The target was an Rrf2 transcriptional regulator from Alicyclobacillus.

Target sequence: MRLSTRVRYGMQAMLALALRSGPEPMSVKEIAERQDLPEHYLEQLITPLRRAGLVQSARGAQGGYVLARPAREITLLEVVQALDGPLELESCDCPPSSPHASGFCLEHALWLKLKRVIDDFLEGETLDDLREEAVNAAALHAPVYDI

Starting nanobody, numbered sequentially along the chain: DVQLVESGGGLVQAGGSLRVSCAASGRTDSLSAMGWFRQAPGKEREFVAAIWFLNDKTYYADSVKGRFTISRDSAKNTVYLQMNSLKPEDTAVYYCAAKPKGDARSLYLEDAYEYWGQGTQVTVSS

Co-folded model of the target and the binder:
């Protein structure tokens, strides 16, 4: 199982915004450079992220974006929902529950349960949790501290 | 429907400790988290602490971190807030709140919580 390219790249863009310190906005070009992502693709992700209330344009500036809310107030599920397209209806060929069919589709039942677990996990994780993990990972590569 | 009942509030001297609890009943299997908010006189209600049911991960407001501990009973129907090193500014009505599954809003946000208790008064004298 894997996240879509839209979700992966959008999450990396949100992480870049969460990692920046201070009030300075970050342009799509800066985000793309920092996260090593295609700039043109990120430009397409800004609209859904803004519509979902996750990013906002810098006030009075020549471009650039900031988080619309503090990172702890943004869940990873919100980011996924803002960027995921319509559900792929062909992921399950089973008919809806019907009194005339076998009534059970293993693939549908299994993937619904897994999706609920994944959504539940993402609902409890915030962008600030992701930022902290990224900061902690960077600290593991920092100079050794005296103990 | 979920009903929340707080208990354990009261008067305590500064530097003291108090434990409040919240018992949940009803459709508790529909909840993703429970937490505590507080409202001091003349102020807006603010987040205090929450616990996420999937993995018991805990979250705290900066003002209480290191002093307050949220925990959950293994039966998963009651949460507790252990409040240590209490200060006069901790004086407030403490509300238990419960967050339903499927609401993508952050547990730090008051609006993500659908169910609320009646509140319990905590008063810290100097």
């Amino acid at each position: 199982m894997r996240l879509s390219t839209r979700v992966r790249y959008g999450m990396q863009a949100m992480l870049a915004l969460a990692l920046r310190s201070g009030p300075e906005p970050m342009s799509v070009k800066e985000i793309a450079e920092r996260q090593d992502l295609p700039e043109h693709y990120l430009e397409q992700l800004i609209t859904p992220l803004r519509r979902a209330g996750l990013v906002q344009s810098a006030r009075g500036a020549q471009g650039g974006y900031v988080l619309a809310r503090p990172a702890r107030e943004i869940t990873l599920l919100e980011v996924v929902q803002a960027l995921d397209g319509p559900l792929e209806l062909e992921s399950c060929d089973c008919p809806p529950s019907s009194p005339h069919a076998s009534g059970f589709c293993l693939e549908h039942a299994l993937w619904l349960k897994l999706k609920r677990v994944i959504d539940d996990f993402l609902e409890g994780e915030t962008l600030d949790d992701l930022r902290e993990e990224a900061v902690n990972a960077a600290a593991l590569h920092a100079p050794v501290y005296d103990i | 429907d979920v009903q929340l009942v707080e208990s354990g509030g009261g008067l305590v001297q500064a530097g003291g400790s108090l434990r409040v609890s919240c018992a949940a009943s009803g459709r508790t299997d529909s909840l993703s988290a429970m937490g505590w908010f507080r409202q001091a006189p003349g102020k807006e209600r603010e987040f205090v602490a929450a616990i996420w049911f999937l993995n018991d991960k805990t979250y705290y407001a900066d003002s209480v971190k290191g002093r307050f501990t949220i925990s959950r009973d293994s039966a998963k129907n009651t949460v507790y807030l252990q409040m240590n090193s209490l200060k006069p500014e901790d004086t407030a009505v403490y509300y238990c709140a419960a967050k339903p599954k499927g609401d993508a809003r952050s547990l730090y946000l008051e609006d993500a919580y659908e169910y609320w208790g009646q509140g319990t008064q905590v008063t810290v004298s100097s």

All structures and binding effects described here were predicted by computation, and none was measured.

With serine in place of Asp103 and lysine in place of Arg105, both in the nanobody's CDR3, computed binding went up. Asp103 had only grazed the target's Glu123, whereas Ser103 made a backbone hydrogen bond to it. Position 105 stayed peripheral, its faint contacts shifting from the target's Thr75 and Glu78 to Thr75 and Glu123. Elsewhere, framework residue Asp62 gained a salt bridge to the target's Arg72, and the binder's Ser32 lost its hydrogen bond to Glu123. Removing a negative charge beside a glutamate may have helped, although the two mutations were not tested separately. This variant became the running best.

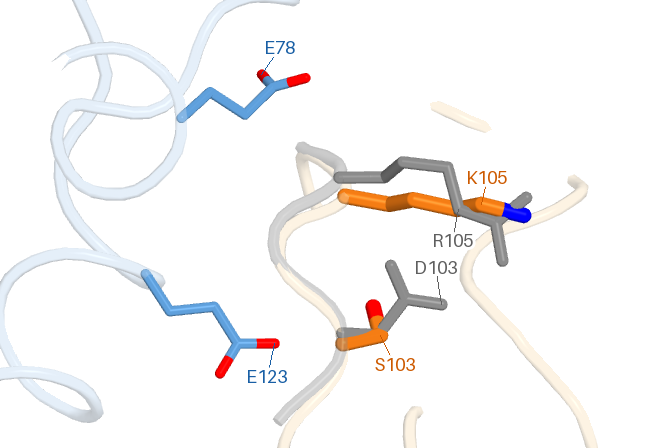
Serine in place of Asp103 and lysine in place of Arg105 near the target's Glu78 and Glu123, with old side chains in gray, new ones in orange and target residues in blue. The close-ups each come from a single predicted structure, whose polar contacts are dashed; the description keeps to bonds found in a majority of the models.

Histidine in place of Tyr59, in CDR2, left computed binding essentially unchanged. The tyrosine had formed a hydrogen bond to the backbone of the target's Gly124, while the shorter histidine only brushed Gly124 and Asp129. That bond therefore seemed to contribute little, and the running best kept its tyrosine.

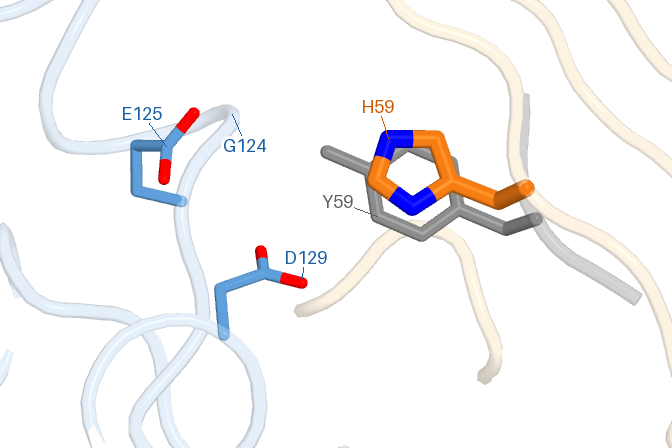
Histidine in place of Tyr59, with the target's Gly124, Glu125 and Asp129.

Isoleucine in place of Leu54, also in CDR2, was predicted to weaken binding. Leucine had rested against both Asp120 and Phe121 on a target helix, but isoleucine retained only Asp120. Isoleucine branches closer to the backbone, and this shape probably denied it a useful hydrophobic contact with the phenylalanine ring. Leu54 was retained.

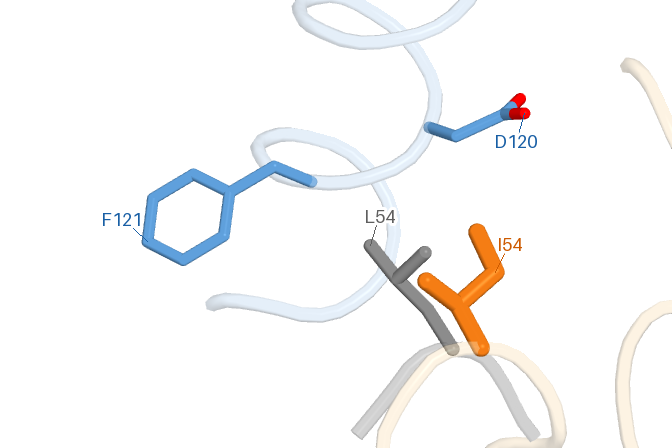
Isoleucine in place of Leu54, beside the target's Asp120 and Phe121.

A variant with phenylalanine in place of Trp52, in CDR2, was a better predicted binder. Tryptophan had lain against the target's Asp120, Glu123 and Gly124, and the smaller ring kept Glu123 and Gly124. Around it, the binder's Ser32 recovered its hydrogen bond to Glu123, Lys57 gained one to the Gly124 backbone, and Ala104 came into contact with the target's Glu78, although Ser103 lost its backbone bond to Glu123. A more compact aromatic group may have let the neighboring residues settle against the helix. The mutation was carried into the running best.

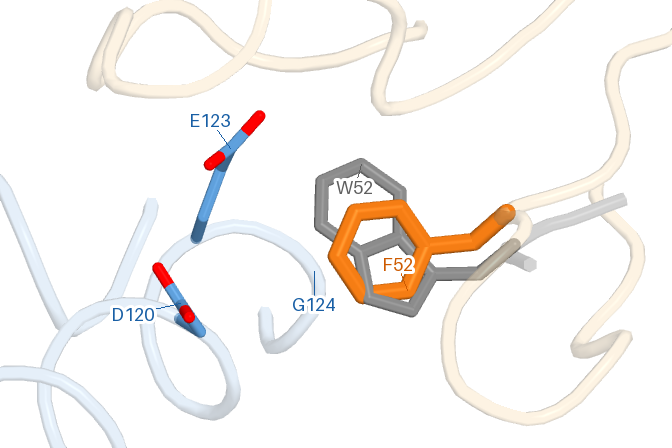
Phenylalanine in place of Trp52, with the target's Asp120, Glu123 and Gly124.

Computed binding went down with proline in place of Leu109, in CDR3. The leucine had leaned on Glu73 in a target loop, whereas proline made no lasting contact. The binder's Ser106 also lost its hydrogen bond to the backbone of the target's Arg72, suggesting that proline's constrained backbone disturbed the neighboring stretch of CDR3. The mutation was dropped.

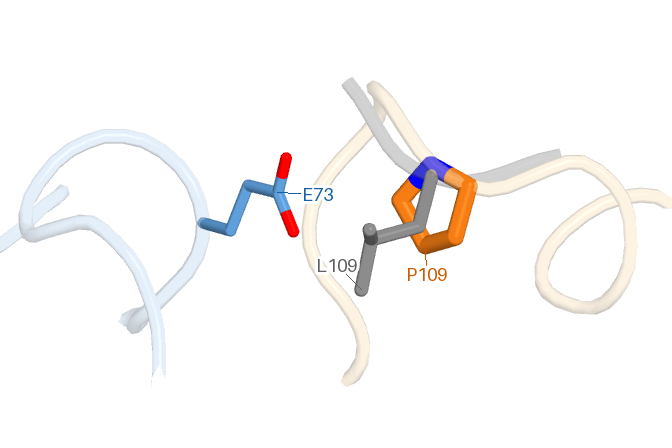
Proline in place of Leu109, near the target's Glu73.

Valine in place of Ala104, together with arginine in place of Tyr108, was predicted to be severely damaging. In the running best, Ala104 made a backbone hydrogen bond to the target's Thr75 and touched Leu77 and Glu78, while Tyr108 lay against the target's Arg72. The variant could not be placed reliably on the target, so its contacts were unknown. A positive charge facing Arg72, or a branched side chain crowding position 104, could have been responsible. Neither CDR3 mutation was kept.

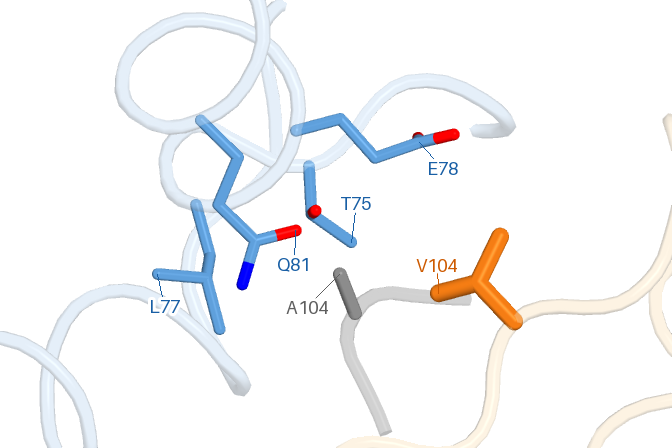
Valine in place of Ala104, laid onto the earlier design's pose, with the target's Thr75, Leu77, Glu78 and Gln81.

Combining aspartate in place of Ser32, in CDR1, with arginine in place of Gly102, in CDR3, gave a much poorer predicted binder. Both original residues had formed hydrogen bonds to the target's Glu123, the glycine through its backbone. No dependable model of the new complex emerged. Aspartate may have been repelled by the glutamate, and arginine may have lacked room where glycine had sat. The running best was unchanged.

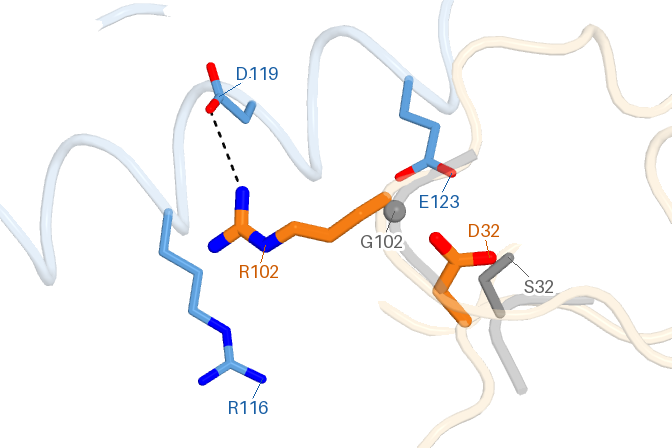
Arginine in place of Gly102 and aspartate in place of Ser32, with the target's Arg116, Asp119 and Glu123.

Arginine in place of Ser32, paired with valine in place of Phe52, was predicted to weaken binding sharply. Arg32 replaced the serine's hydrogen bond with packing and salt bridges against the target's Asp120 and Glu123, and the binder's Tyr59 gained a hydrogen bond and packing with the target's Asp129. However, Val52 reached only Gly124, losing the ring's contact with Glu123. The binder's Lys99 also lost its salt bridge to Glu123, and Lys57 its bond to the Gly124 backbone. Arginine may have displaced Lys99 as a partner for the glutamate, while valine may have covered too little of the helix. Both mutations were discarded.

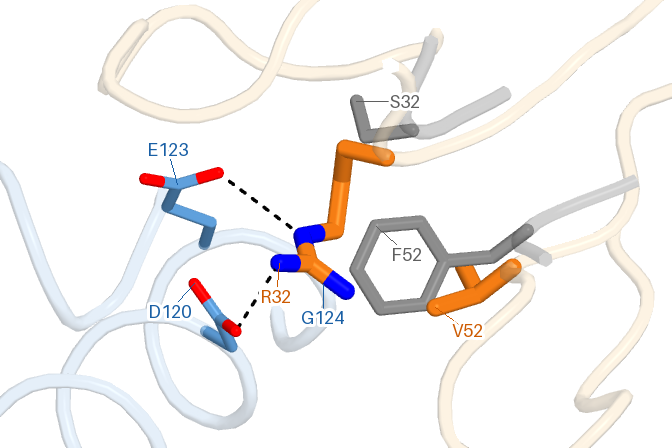
Arginine in place of Ser32 and valine in place of Phe52, with the target's Asp120, Glu123 and Gly124.

A variant carrying glutamate in place of Ser32 and leucine in place of Ser106 was far inferior by the score. Ser32 had bonded to the target's Glu123, while Ser106 had touched Glu73 and formed a hydrogen bond to the Arg72 backbone. The variant's position on the target was too uncertain to assign contacts. Glutamate would have brought like charges together, and leucine has no hydroxyl for hydrogen bonding, so either could account for the decline. Both serines stayed.

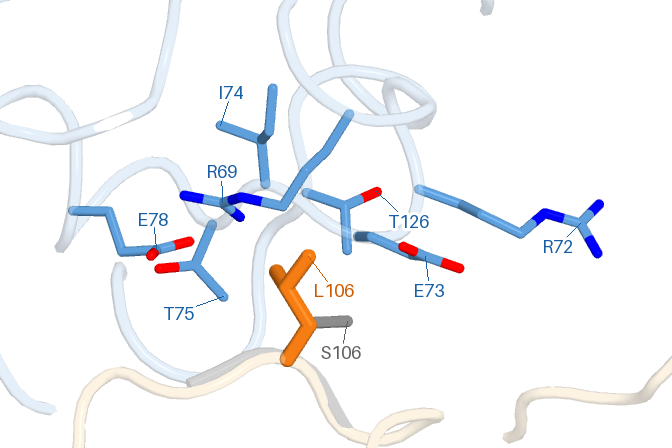
Leucine in place of Ser106, laid onto the earlier design's pose, with target residues including Arg72, Glu73, Ile74 and Thr75.

Asparagine in place of Ser103, along with valine in place of Leu109, was predicted to strengthen binding. Like the serine before it, Asn103 only skimmed the target's Glu123, and Val109 preserved the leucine's packing against Glu73. The only other change was that the binder's Ala104 lost contact with the target's Glu78. The contacts did not explain the gain, and neither mutation could be credited alone. Both entered the running best.

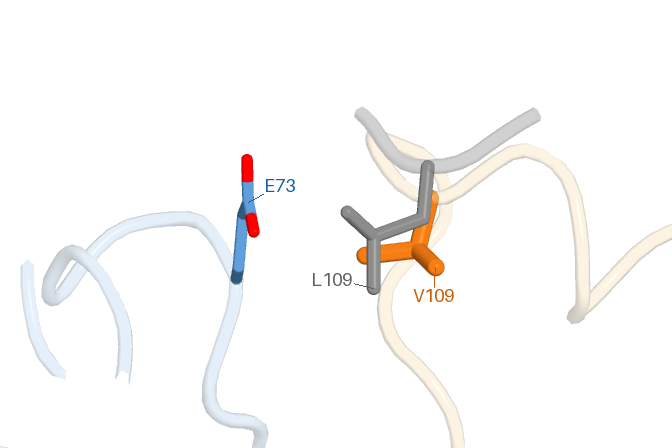
Valine in place of Leu109, beside the target's Glu73.

Computed binding fell steeply with arginine in place of Ser32 and aspartate in place of Tyr108. These mutations removed the serine that bonded to the target's Glu123 and the ring that lay against Arg72, and no credible binding arrangement was found. Each new residue was opposite in charge to its intended neighbor in the earlier structure, which suggested that charge pairing could not make up for a poor fit at one or both sites. The pair was not adopted.

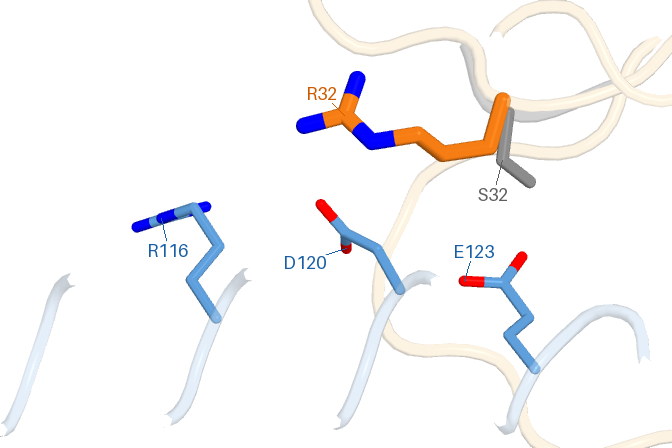
Arginine in place of Ser32, laid onto the earlier design's pose, with the target's Arg116, Asp120 and Glu123.

Arginine in place of Phe52 made a far poorer predicted binder. It formed a salt bridge and a hydrogen bond with the target's Asp120, the latter to its backbone, and still touched Gly124. Yet the ring's packing on Glu123 disappeared, as did the hydrogen bond from the binder's Lys57 to the Gly124 backbone. Despite its acidic surroundings, this position appeared to need a flat aromatic face more than a positive charge. Phe52 remained.

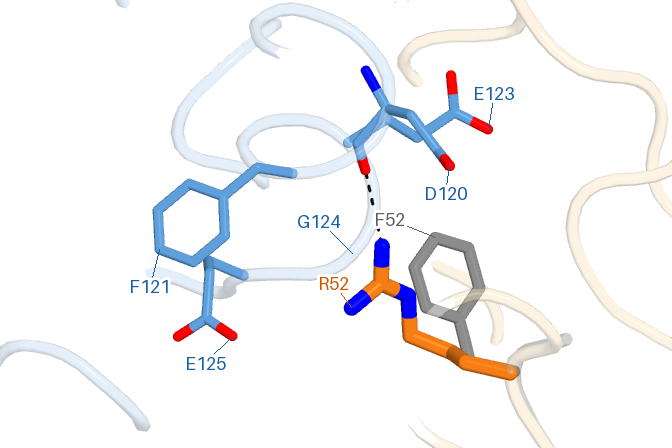
Arginine in place of Phe52, with the target's Asp120, Phe121, Glu123, Gly124 and Glu125.

Glutamine in place of Tyr59, combined with histidine in place of Ser106, was predicted to be highly damaging. The original residues had formed hydrogen bonds to the target backbone, Tyr59 at Gly124 and Ser106 at Arg72, and the variant yielded no trustworthy complex. Since the bond from Tyr59 had earlier been lost at little cost, a bulky ring at position 106 was the likelier cause, though this was not isolated. The running best stood.

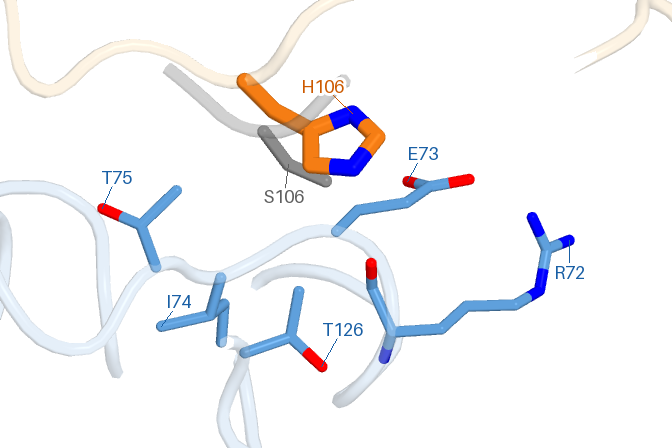
Histidine in place of Ser106, with the target's Arg72, Glu73, Ile74, Thr75 and Thr126.

Glutamine in place of Ala104 was predicted to be tolerated, with no clear gain or loss. It kept the backbone hydrogen bond to the target's Thr75 and the packing on Leu77, and added contact with Glu78. The site apparently had room for a longer, flexible side chain but gained little from it. Alanine stayed in the running best.

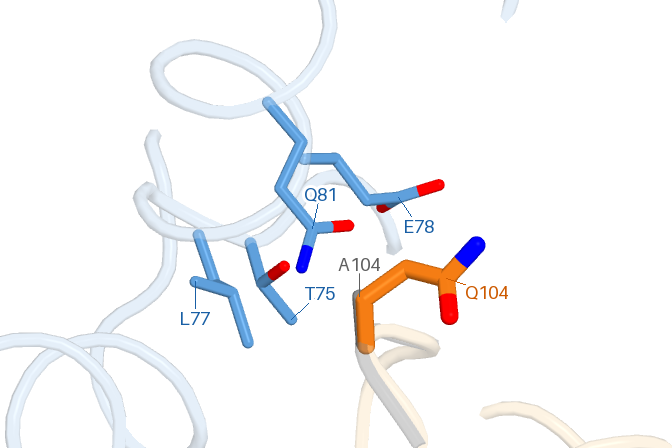
Glutamine in place of Ala104, with the target's Thr75, Leu77, Glu78 and Gln81.

With proline in place of Tyr108, computed binding went down markedly. The tyrosine had packed against the target's Arg72, which proline scarcely reached. The binder's Asp62 also lost its salt bridge to that arginine, and a renewed contact between Ala104 and the target's Glu78 did not compensate. The aromatic ring may have helped hold Arg72 in position, although proline could also have distorted CDR3. Tyr108 was kept.

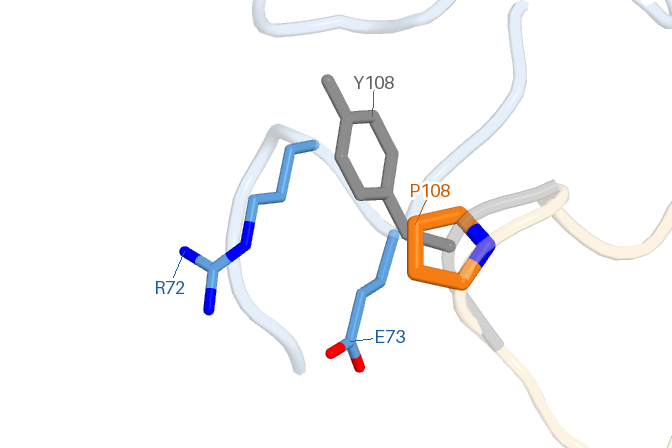
Proline in place of Tyr108, near the target's Arg72 and Glu73.

Leucine in place of Gly102, together with serine in place of Tyr108, was far inferior by the score. Gly102 had made a backbone hydrogen bond to the target's Glu123, and Tyr108 had covered Arg72. Modelling gave no reliable placement from which to read new contacts. Added bulk at position 102 and loss of the ring at 108 were both plausible causes, and neither mutation was retained.

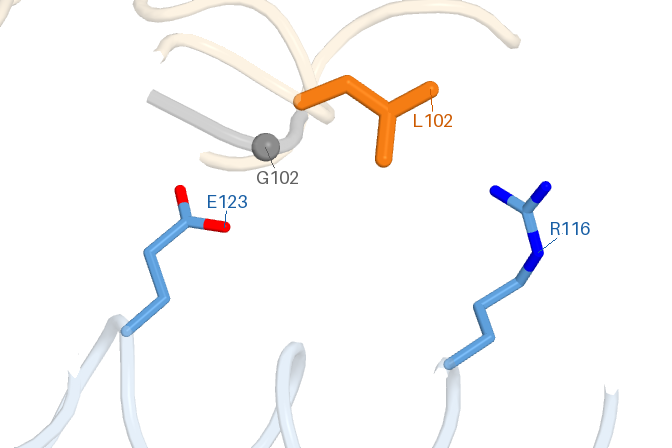
Leucine in place of Gly102, laid onto the earlier design's pose, with the target's Arg116 and Glu123.

The best design overall carried phenylalanine in place of Trp52, asparagine in place of Asp103, lysine in place of Arg105 and valine in place of Leu109. It was a far better predicted binder than the starting nanobody, and its interface was modelled with confidence.

Final sequence: DVQLVESGGGLVQAGGSLRVSCAASGRTDSLSAMGWFRQAPGKEREFVAAIFFLNDKTYYADSVKGRFTISRDSAKNTVYLQMNSLKPEDTAVYYCAAKPKGNAKSLYVEDAYEYWGQGTQVTVSS

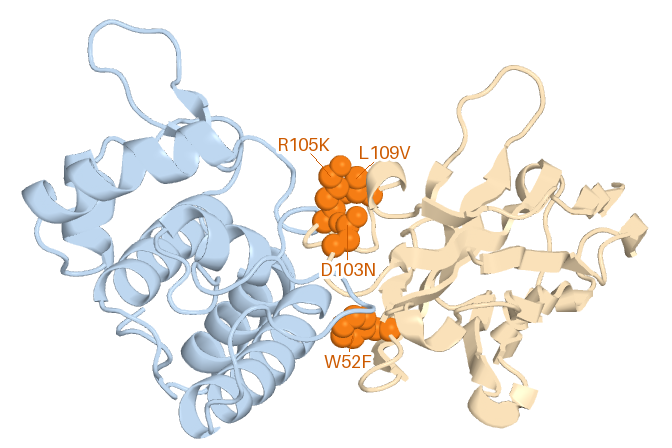
The whole final complex, with the target in pale blue, the binder in pale orange and side chains that differ from the start as orange spheres.

The predictions favored a binder that gripped two patches of this target. On the acidic patch from Asp120 to Asp129, they favored a compact aromatic ring at binder position 52 over Glu123 and Gly124, and leucine at 54 reaching Phe121. The target's Glu123 was held by the binder's Ser32, Lys99 and the backbone of Gly102, while Lys57 paired with the target's Glu125 and Asp129. On the patch from Arg72 to Leu77, the favored arrangement had the binder's Tyr108 and Asp62 engaging Arg72, a small polar Ser106 bonding to the target backbone, a branched aliphatic side chain at 109 against Glu73, and the backbone of residue 104 bonding to Thr75. Histidine at 59 and glutamine at 104 were tolerated, and the best design had a neutral polar residue at 103.

The predictions argued against isoleucine at 54, proline at 108 or 109, and arginine at 52, where a new salt bridge did not replace the ring. Charged residues at 32 and larger ones at 102 or 106 also appeared best avoided, although these were tested only alongside other mutations.